The target is a bacterial YCII-related domain-containing protein: MFIKLIRQFPVIAMIAFMACSVNAENSINPDYDAKRAVNAGADEYGMKRYVIAFLKRGPNRNRSKEEAKALQSAHMANIGRLAEAGKLVLAGPFLEQGDLRGIYIFDVVSIEEAQALTASDPAIKAGSLIMELKPWYGSAALTEMNDLHKVMSKKRM

The starting binder is a 71-residue miniprotein: GRKPTPEEILERFLEFIAKGDYKFEQLQDEFDKFARENYPELTEEEIDDLNDFFFDFFFAVPYSFGFGLRQ

Predicted starting complex, target first:
């Protein structure tokens, strides 16, 4: 018993010293994943700049069913392209009826870049949709949202 | 009971399509049919307003909502 206690003392002291050294920077998050944060473009607080788009009802509503379906398909193809390019990271419709119909969040460097992406959208060009763009500060975790949604979606349309 | 709101009608429709197999292209027509069959008290104007609301709903869904459109 006496000899075993003496031999274990250096190991215990080393572990305690390492624990104290790790805690020397109390503002540092021990769960921080540097590679993931850098890949996402995160700042020191895990945040980044985006552009949020508020999707609003556009004035042009008078189309045949065939034209309306073609417009929806063309718009969805464009949105799919933007999501696959990492430009569109979040989308969601409002459940309330009204002129405000939904949001997008774009991972782009400027309002001007977001304007270019939206101006080429078939729904914008056709006057079915209007977008109001605002700079927005949000979690860098949104850059992973499309991949997470893919594994949470049980049903395909 | 009280008349359902457009939001309640939409939520019931989403539950309805979750129980079946629908292609994205069918959903506008299926919504019109669903609203007419389940809420016969609605006027044509109210149905038109619901269809207009639902049409824009798909402009704002995530692209992965319609996986078939991506592939």
């Amino acid at each position: 018993m006496f000899i075993k206690l003496i031999r274990q003392f250096p190991v215990i002291a080393m572990i305690a010293f390492m624990a104290c050294s790790v805690n020397a920077e109390n503002s540092i998050n021990p769960d921080y994943d540097a590679k993931r944060a850098v890949n996402a473009g995160a700042d020191e607080y895990g945040m980044k700049r985006y552009v949020i788009a508020f999707l609003k009802r556009g004035p042009n509503r008078n189309r045949s069913k065939e034209e309306a379906k073609a417009l929806q398909s063309a718009h969805m193809a464009n949105i799919g392209r933007l999501a696959e390019a990492g430009k569109l990271v979040l989308a969601g419709p409002f459940l309330e009826q009204g002129d405000l119909r939904g949001i997008y969040i774009f991972d782009v460097v400027s309002i001007e870049e977001a304007q270019a992406l939206t101006a080429s959208d078939p729904a914008i060009k056709a006057g079915s949709l209007i977008m109001e763009l605002k700079p927005w500060y949000g979690s860098a975790a949104l850059t992973e949202m499309n991949d997470l949604h893919k594994v949470m979606s049980k049903k395909r349309m | 009971g009280r008349k359902p709101t457009p939001e309640e009608i939409l939520e019931r429709f989403l539950e309805f399509i979750a129980k079946g197999d629908y292609k994205f292209e069918q959903l506008q027509d299926e919504f019109d049919k669903f609203a007419r069959e389940n809420y016969p008290e609605l006027t044509e104007e109210e149905i038109d307003d619901l269809n207009d609301f639902f049409f824009d709903f798909f402009f704002a869904v995530p692209y992965s909502f319609g996986f078939g459109l991506r592939q």

The binder's third helix lies between a target helix bearing Gln72, His75 and Met76 and a strand bearing Gly92 and Pro93, beside a basic cluster of target Arg57, Arg61 and Arg101. Its other helices and its tail reach the surrounding surface, including the target's C-terminus. Every structure and binding outcome here is computed, with nothing measured. Each round makes substitutions in the incumbent, the best binder so far, and the contact partners named are always target residues.

Round 1 combines Phe59Tyr and Tyr63Ile. Phe59 sits among target Gln72, His75, Ser128 and Leu129, while Tyr63 rests on Ile79, Ala83 and Asn146. Predicted affinity is about the same, so the starting design stays. Tyr59 adds a hydrogen bond to Ser128 and Ile63 only grazes Ile79, so a gain and a loss may cancel.

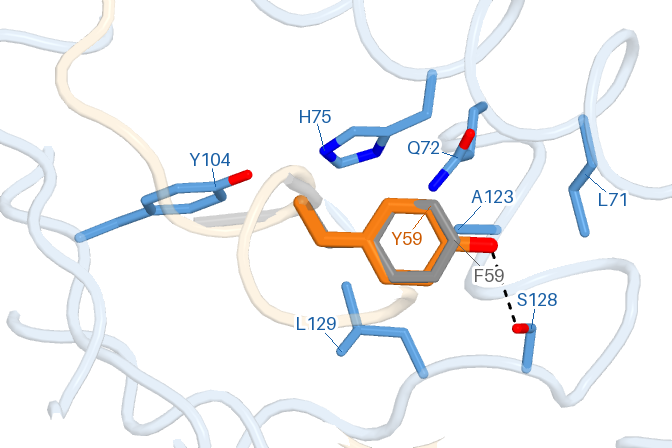
Phe59Tyr beside target His75, Ser128 and Leu129, with the old side chain gray, the new one orange and target residues blue. Dashes in these pictures mark polar contacts in a single prediction; the description keeps to bonds found in a majority of the models.

Round 2 tries Phe58Glu, at a helix position that brushes Gln72, His75 and Met76, and Ser64Gln, in the tail against His149. The modelled interaction gets stronger, and this becomes the incumbent. Gln64 now lies on Met76, while Glu58 remains peripheral. Extra negative charge may suit this basic site, though either substitution could be responsible.

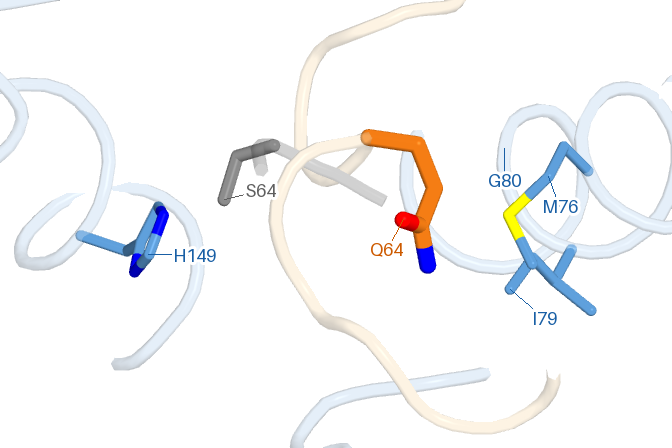
Ser64Gln with target Met76, Ile79 and His149.

Round 3 brings Phe53Glu, Glu58Ile and Gly68Asn. Phe53 lies against Glu96, Gln97 and Arg101, whereas the other two make only glancing contacts. Computed binding goes down sharply. Glu53 forms salt bridges with Arg57 and Arg101, Ile58 meets Gln72, and Asn68 skims Arg156. Possibly the new ion pairs cannot repay the loss of aromatic packing.

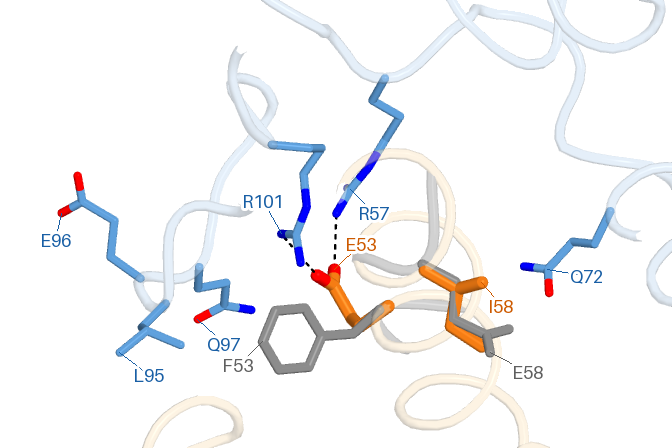
Phe53Glu and Glu58Ile with target Arg57, Gln72, Glu96 and Arg101.

In round 4, Asp56Leu replaces a carboxylate paired with target Arg57 and Arg61, and Glu58Gly removes a side chain near Gln72. The pair is predicted to destabilize the complex severely, and no reliable binding mode emerges. Lost charge pairing and a helix loosened by glycine are both plausible causes.

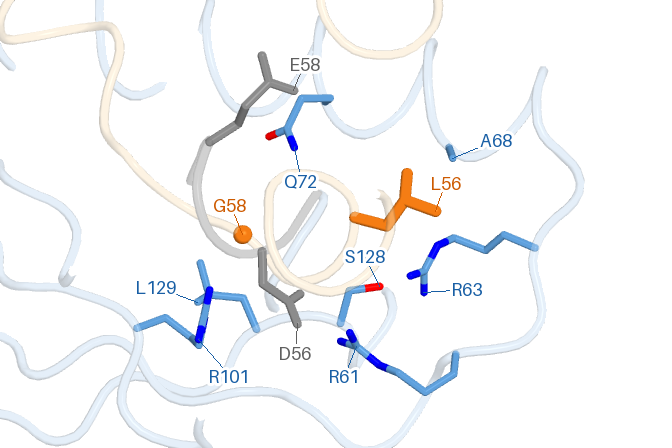
Asp56Leu and Glu58Gly laid onto the earlier design's pose, near target Arg61, Gln72 and Arg101.

Round 5 pairs Lys19Tyr, at the edge of target Lys155, with Phe24Ile, where the second helix leans on Met76. Predicted affinity is lower. Both new residues keep the same partners, so the contacts offer no clear explanation.

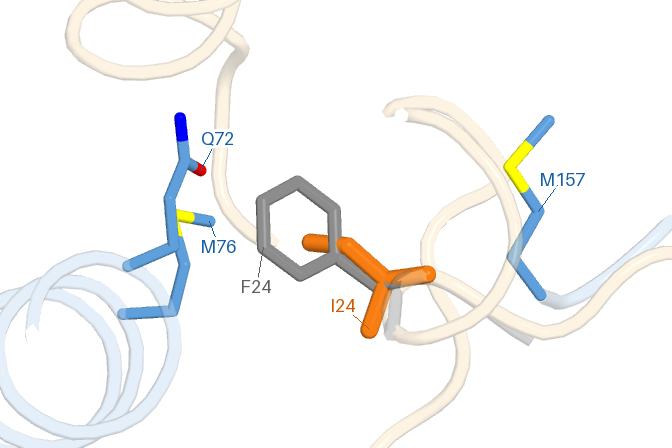
Phe24Ile with target Gln72, Met76 and Met157.

Round 6 makes Lys23Met, in light contact with Met157, and Phe59Ser, removing the ring that lies against His75 and Leu129. Computed binding is essentially unchanged, and the incumbent stays. Met23 remains marginal, while Ser59 hydrogen-bonds to Gln72 and keeps the backbone bonds to His75 and Tyr104. This suggests that the main chain matters more here than the ring.

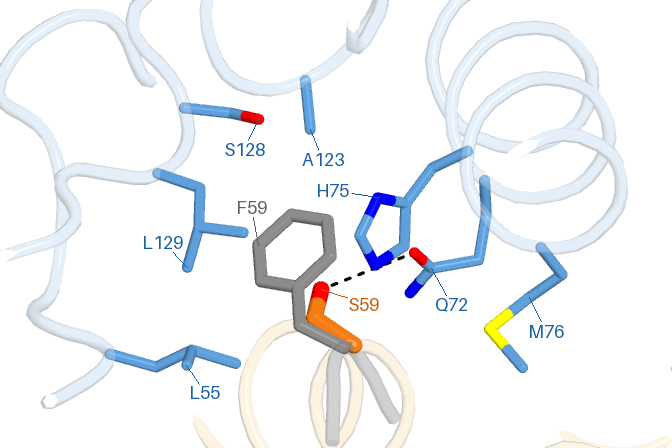
Phe59Ser with target Gln72, His75 and Leu129.

Round 7 combines Glu58Leu, Phe59Ala and Gln64His. Glu58 skims Gln72 and Met76, Phe59 lies against His75 and Leu129, and Gln64 rests on Met76. The variant outperforms the incumbent in silico and replaces it. Leu58 stays peripheral, Ala59 retains both backbone bonds, and His64 settles against Asn146, His149 and Lys150, hydrogen-bonding to the Asn146 backbone. That tail contact is an attractive explanation, but it is not tested alone.

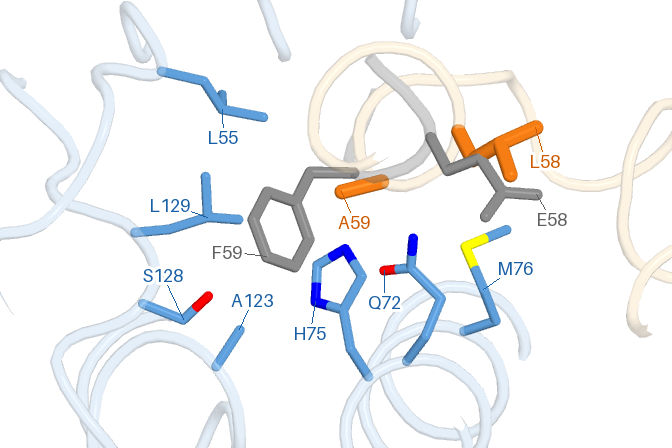
Phe59Ala and Glu58Leu with target Gln72, His75 and Met76.

Round 8 introduces Pro6Tyr, Lys23Ile and Asp56Gln. Pro6 sits on Gln97, Lys23 brushes Met157, and Asp56 bridges target Arg61 and Arg101. The modelled interaction gets much weaker, with no dependable placement of the binder. Neutral glutamine cannot preserve those salt bridges, which is a likely cause, although added bulk at position 6 may contribute.

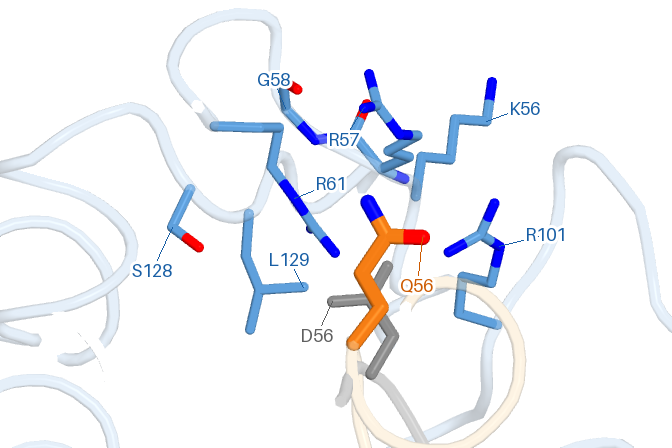
Asp56Gln laid onto the earlier design's pose, among target Arg57, Arg61 and Arg101.

Round 9 tests Phe24Asp and Phe55Asp, whose rings cover Met76 and the Ala68–Gln72 stretch of the target helix, respectively. Predicted affinity is far lower, and the docking becomes uncertain. Carboxylates are costly to take out of water and probably make poor replacements for these packing surfaces.

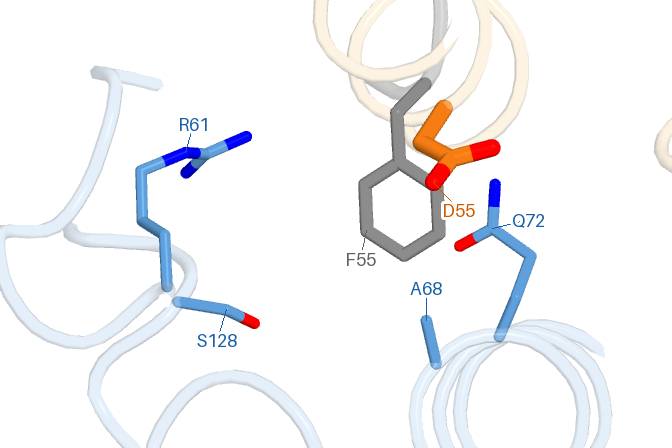
Phe55Asp with target Ala68 and Gln72.

Round 10 makes Asp29Lys, Ala59Phe and His64Ser. Asp29 pairs with target Lys69, Ala59 holds His75 and Tyr104 through its backbone, and His64 engages Asn146. Computed binding goes down steeply, leaving no trustworthy structure. Since Phe59 and Ser64 both occur in the starting design, suspicion falls on the charge reversal opposite Lys69.

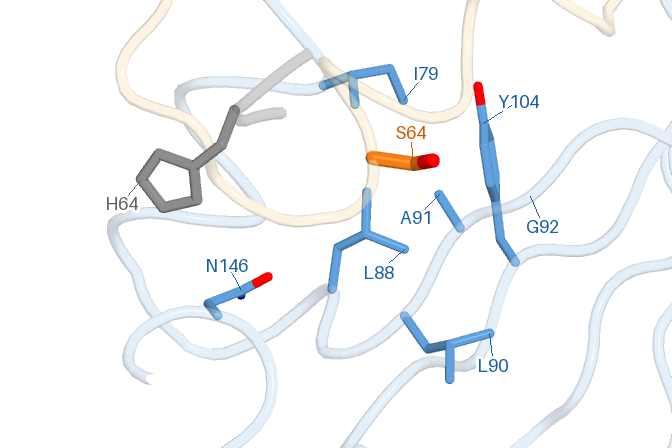
His64Ser laid onto the earlier design's pose, near target Ile79, Ala91 and Asn146.

Round 11 alters the third helix with Phe55Ser, Asp56Asn and Ala59Asp. The old residues engage Ala68 and Gln72, Arg61 and Arg101, and His75 and Tyr104, respectively. The variant underperforms badly in silico. Ser55 keeps only a backbone bond to Gln72, Asn56 trades salt bridges for a hydrogen bond to Arg61, and Asp59 adds one to Gln72. These polar contacts apparently fail to replace the lost packing and ion pairs.

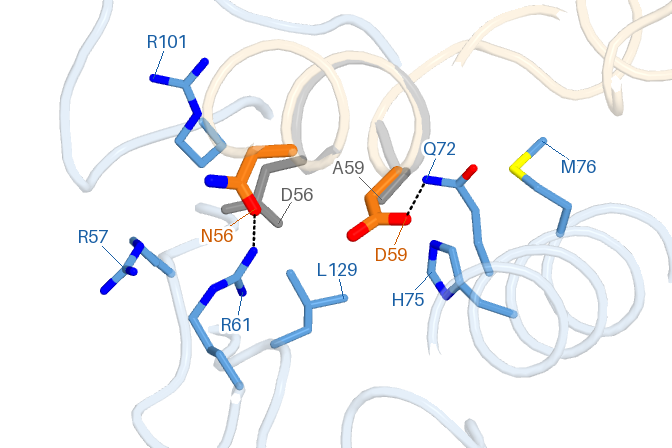
Ala59Asp and Asp56Asn with target Arg61, Gln72, His75 and Arg101.

In round 12, Phe24Ile and Phe55Ile replace the rings lying on target Met76, Ala68 and Gln72. Predicted affinity is much lower. Ile24 still reaches Met76, but Ile55 hardly meets Ala68 or Gln72. Hydrophobicity alone seems insufficient, perhaps because a short, branched side chain lacks the ring's reach.

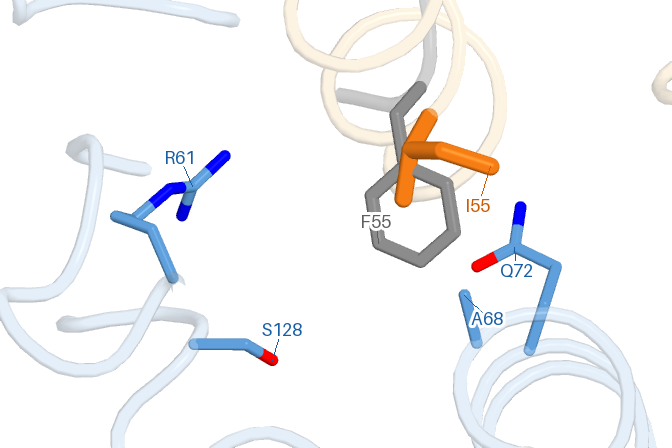
Phe55Ile with target Ala68 and Gln72.

Round 13 couples Phe55Gln, again over Ala68 and Gln72, with Ala60Phe, where alanine nestles on Pro93 and shares a backbone hydrogen bond with Gly92. Together they are predicted to destabilize the complex greatly. Gln55 loses the packing, and Phe60 spreads across target Leu55, Pro93 and Arg101 through Tyr104 but gives up the Gly92 bond. Its bulk may hold the two backbones apart.

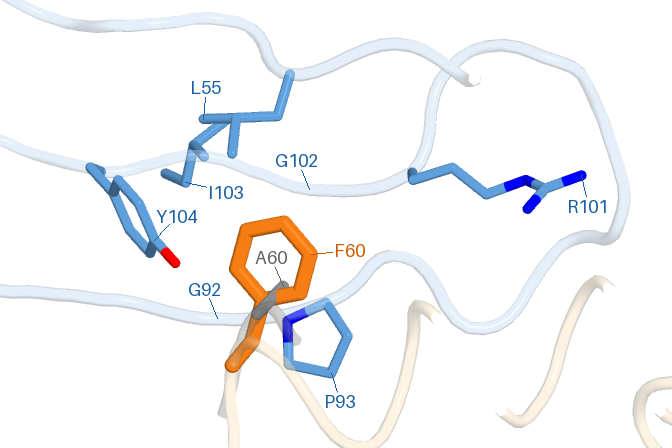
Ala60Phe with target Leu55, Gly92, Pro93 and Tyr104.

Round 14 brings Phe53Asn, Pro62Thr and Leu69Trp. Phe53 contacts Glu96 and Gln97, Pro62 lies against Ala91 and His149, and Leu69 grazes Arg156. The modelled interaction gets far weaker, and the binder finds no convincing position. Loss of the ring or of proline's rigidity could account for this.

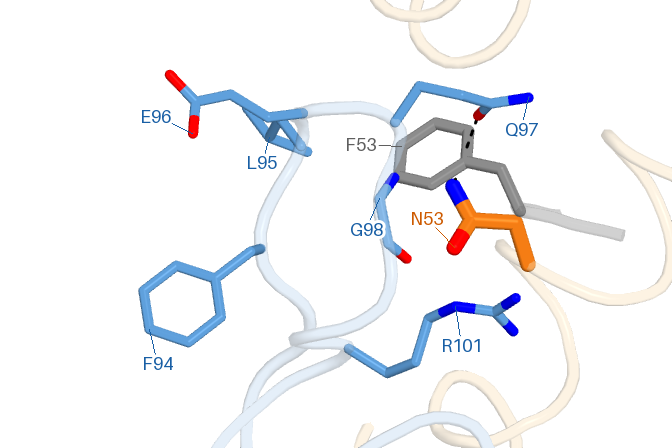
Phe53Asn with target Leu95, Glu96 and Gln97.

Round 15 tries Leu10Met, where the first helix meets Leu95, and Ala59Thr, at the backbone link to His75 and Tyr104. Computed binding goes down. Met10 keeps little contact with Leu95, while Thr59 gains a hydrogen bond to Gln72 and touches His75 and Leu129. Looser packing at Leu95, or threonine's lower helix propensity, may outweigh those additions.

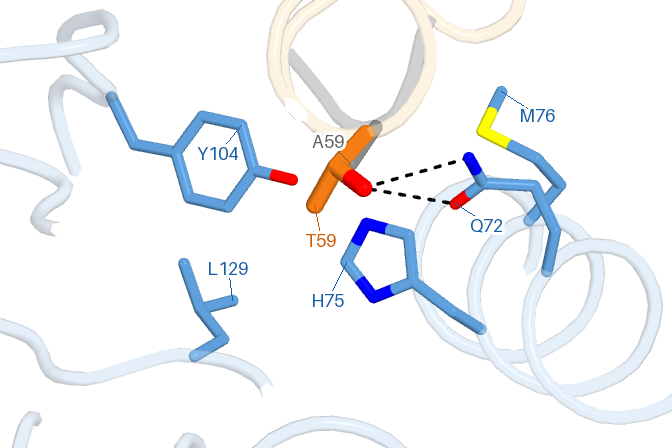
Ala59Thr with target Gln72, His75, Tyr104 and Leu129.

Round 16 pairs Glu7Phe, next to Leu95, with Ala60Trp, against Gly92 and Pro93. The variant underperforms by a wide margin in silico and yields no reliable arrangement. As with phenylalanine, a large ring at position 60 probably crowds the strand, though Phe7 may share the blame.

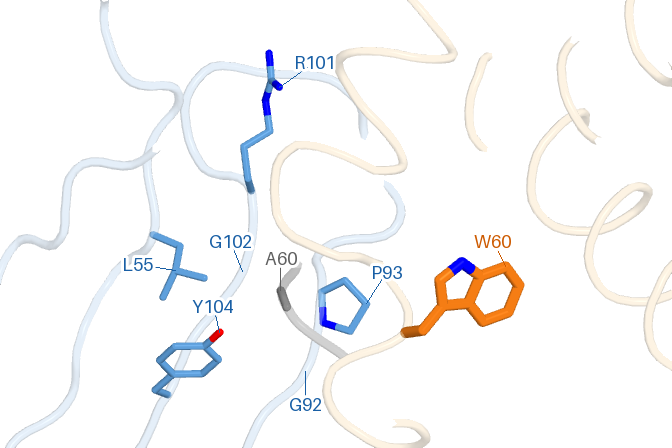
Ala60Trp laid onto the earlier design's pose, beside target Gly92, Pro93 and Tyr104.

Round 17 changes the tail through Val61Arg, His64Ser and Leu69Gly. Val61 touches Pro93, His64 lies on Asn146, His149 and Lys150, and Leu69 skims Arg156. Predicted affinity hardly moves, and the incumbent is kept. The binder's new Arg61 finds target Met157, Ser64 only brushes it, and Gly69 has no steady partner. Binder Phe65 picks up Lys150, so the tail may compensate by rearranging, making His64 look dispensable.

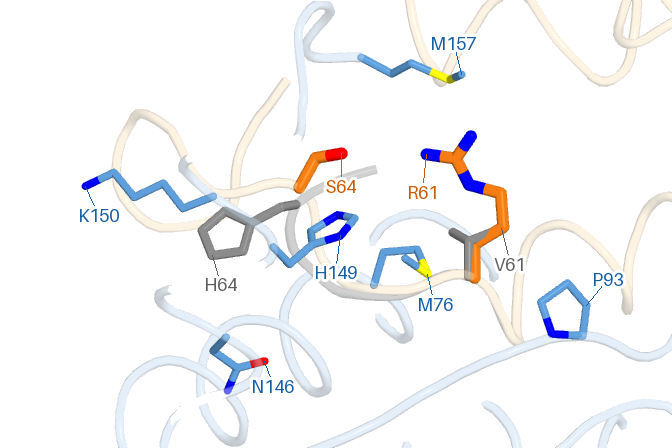
His64Ser and Val61Arg with target Pro93, Asn146, His149 and Met157.

Round 18 makes Asp52Glu and Asp56Tyr, at the two aspartates salt-bridged to the target's arginine cluster. Computed binding goes down heavily. Glu52 retains Arg57 and Arg61 but loses Arg101, while Tyr56 lies against the arginines and hydrogen-bonds to Ser128. The cluster appears to need compensating charge more than added contact.

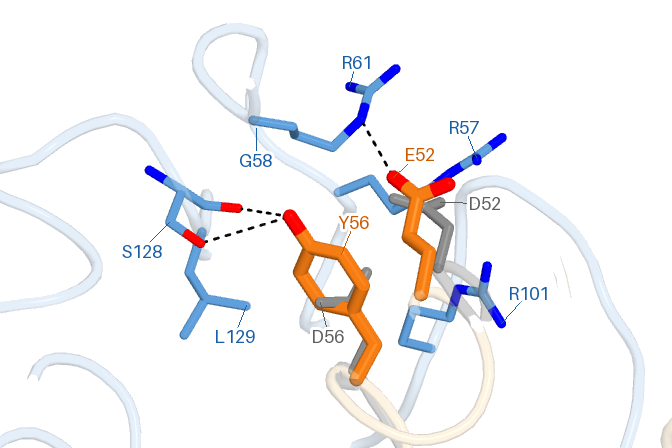
Asp56Tyr and Asp52Glu with target Arg57, Arg61, Arg101 and Ser128.

Round 19 combines Gln26Asp, at a second-helix position with no steady partner, and Leu58Glu, which lightly touches Gln72 and Met76. Predicted affinity is higher, and the variant becomes the incumbent. Glu58 now hydrogen-bonds to Gln72, Asp26 just reaches target Lys69, and binder Phe24 gains a backbone bond to Met157. Better charge complementarity may help, although the two contributions cannot be separated.

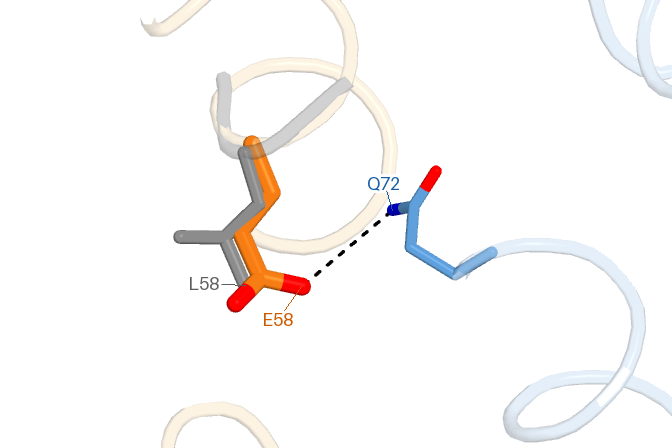
Leu58Glu with target Gln72.

This is the best design overall, carrying Gln26Asp, Phe58Glu, Phe59Ala and Ser64His relative to the start. Its interface is modelled with confidence, and its predicted affinity is far higher than the starting design's.

Its sequence is: GRKPTPEEILERFLEFIAKGDYKFEDLQDEFDKFARENYPELTEEEIDDLNDFFFDFEAAVPYHFGFGLRQ

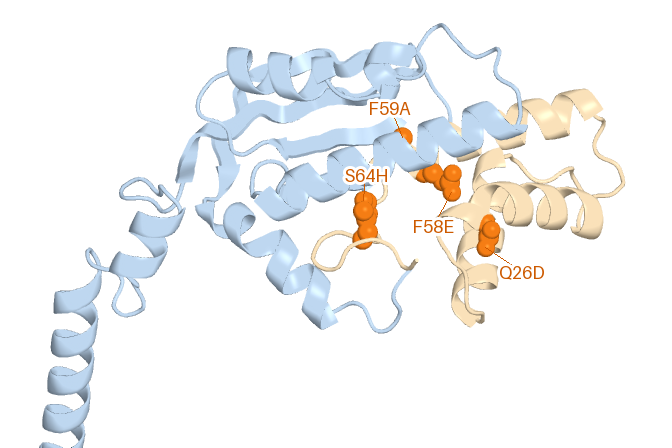
The final complex, with the target pale blue, the binder pale orange and side chains that differ from the start shown as orange spheres.

The predictions favor a binder whose third helix presents Asp52 and Asp56 to the target's arginines, Phe53 to Glu96 and Gln97, and Phe55 to Ala68 and Gln72, with binder Phe24 covering Met76. Every variant that replaces one of these underperforms in silico, though always alongside other substitutions. The evidence recurs most often for Asp56 and Phe55.

At the end of that helix, the models favor a small Ala60 that lets the backbone meet target Gly92. Position 59 bonds to His75 and Tyr104 through its main chain, and alanine suffices there. Acidic residues at binder positions 26, 29 and 58 suit the target helix bearing Lys65, Lys69 and Gln72. The tail looks more adaptable, with His64 ending up against target Met76 and Ile79, and Phe65 against Ile79, Ala83 and Leu88. The predictions argue against neutralizing Asp56, removing the rings at 24, 53 and 55, enlarging Ala60 or placing a positive charge at 29, even where a replacement makes new contacts.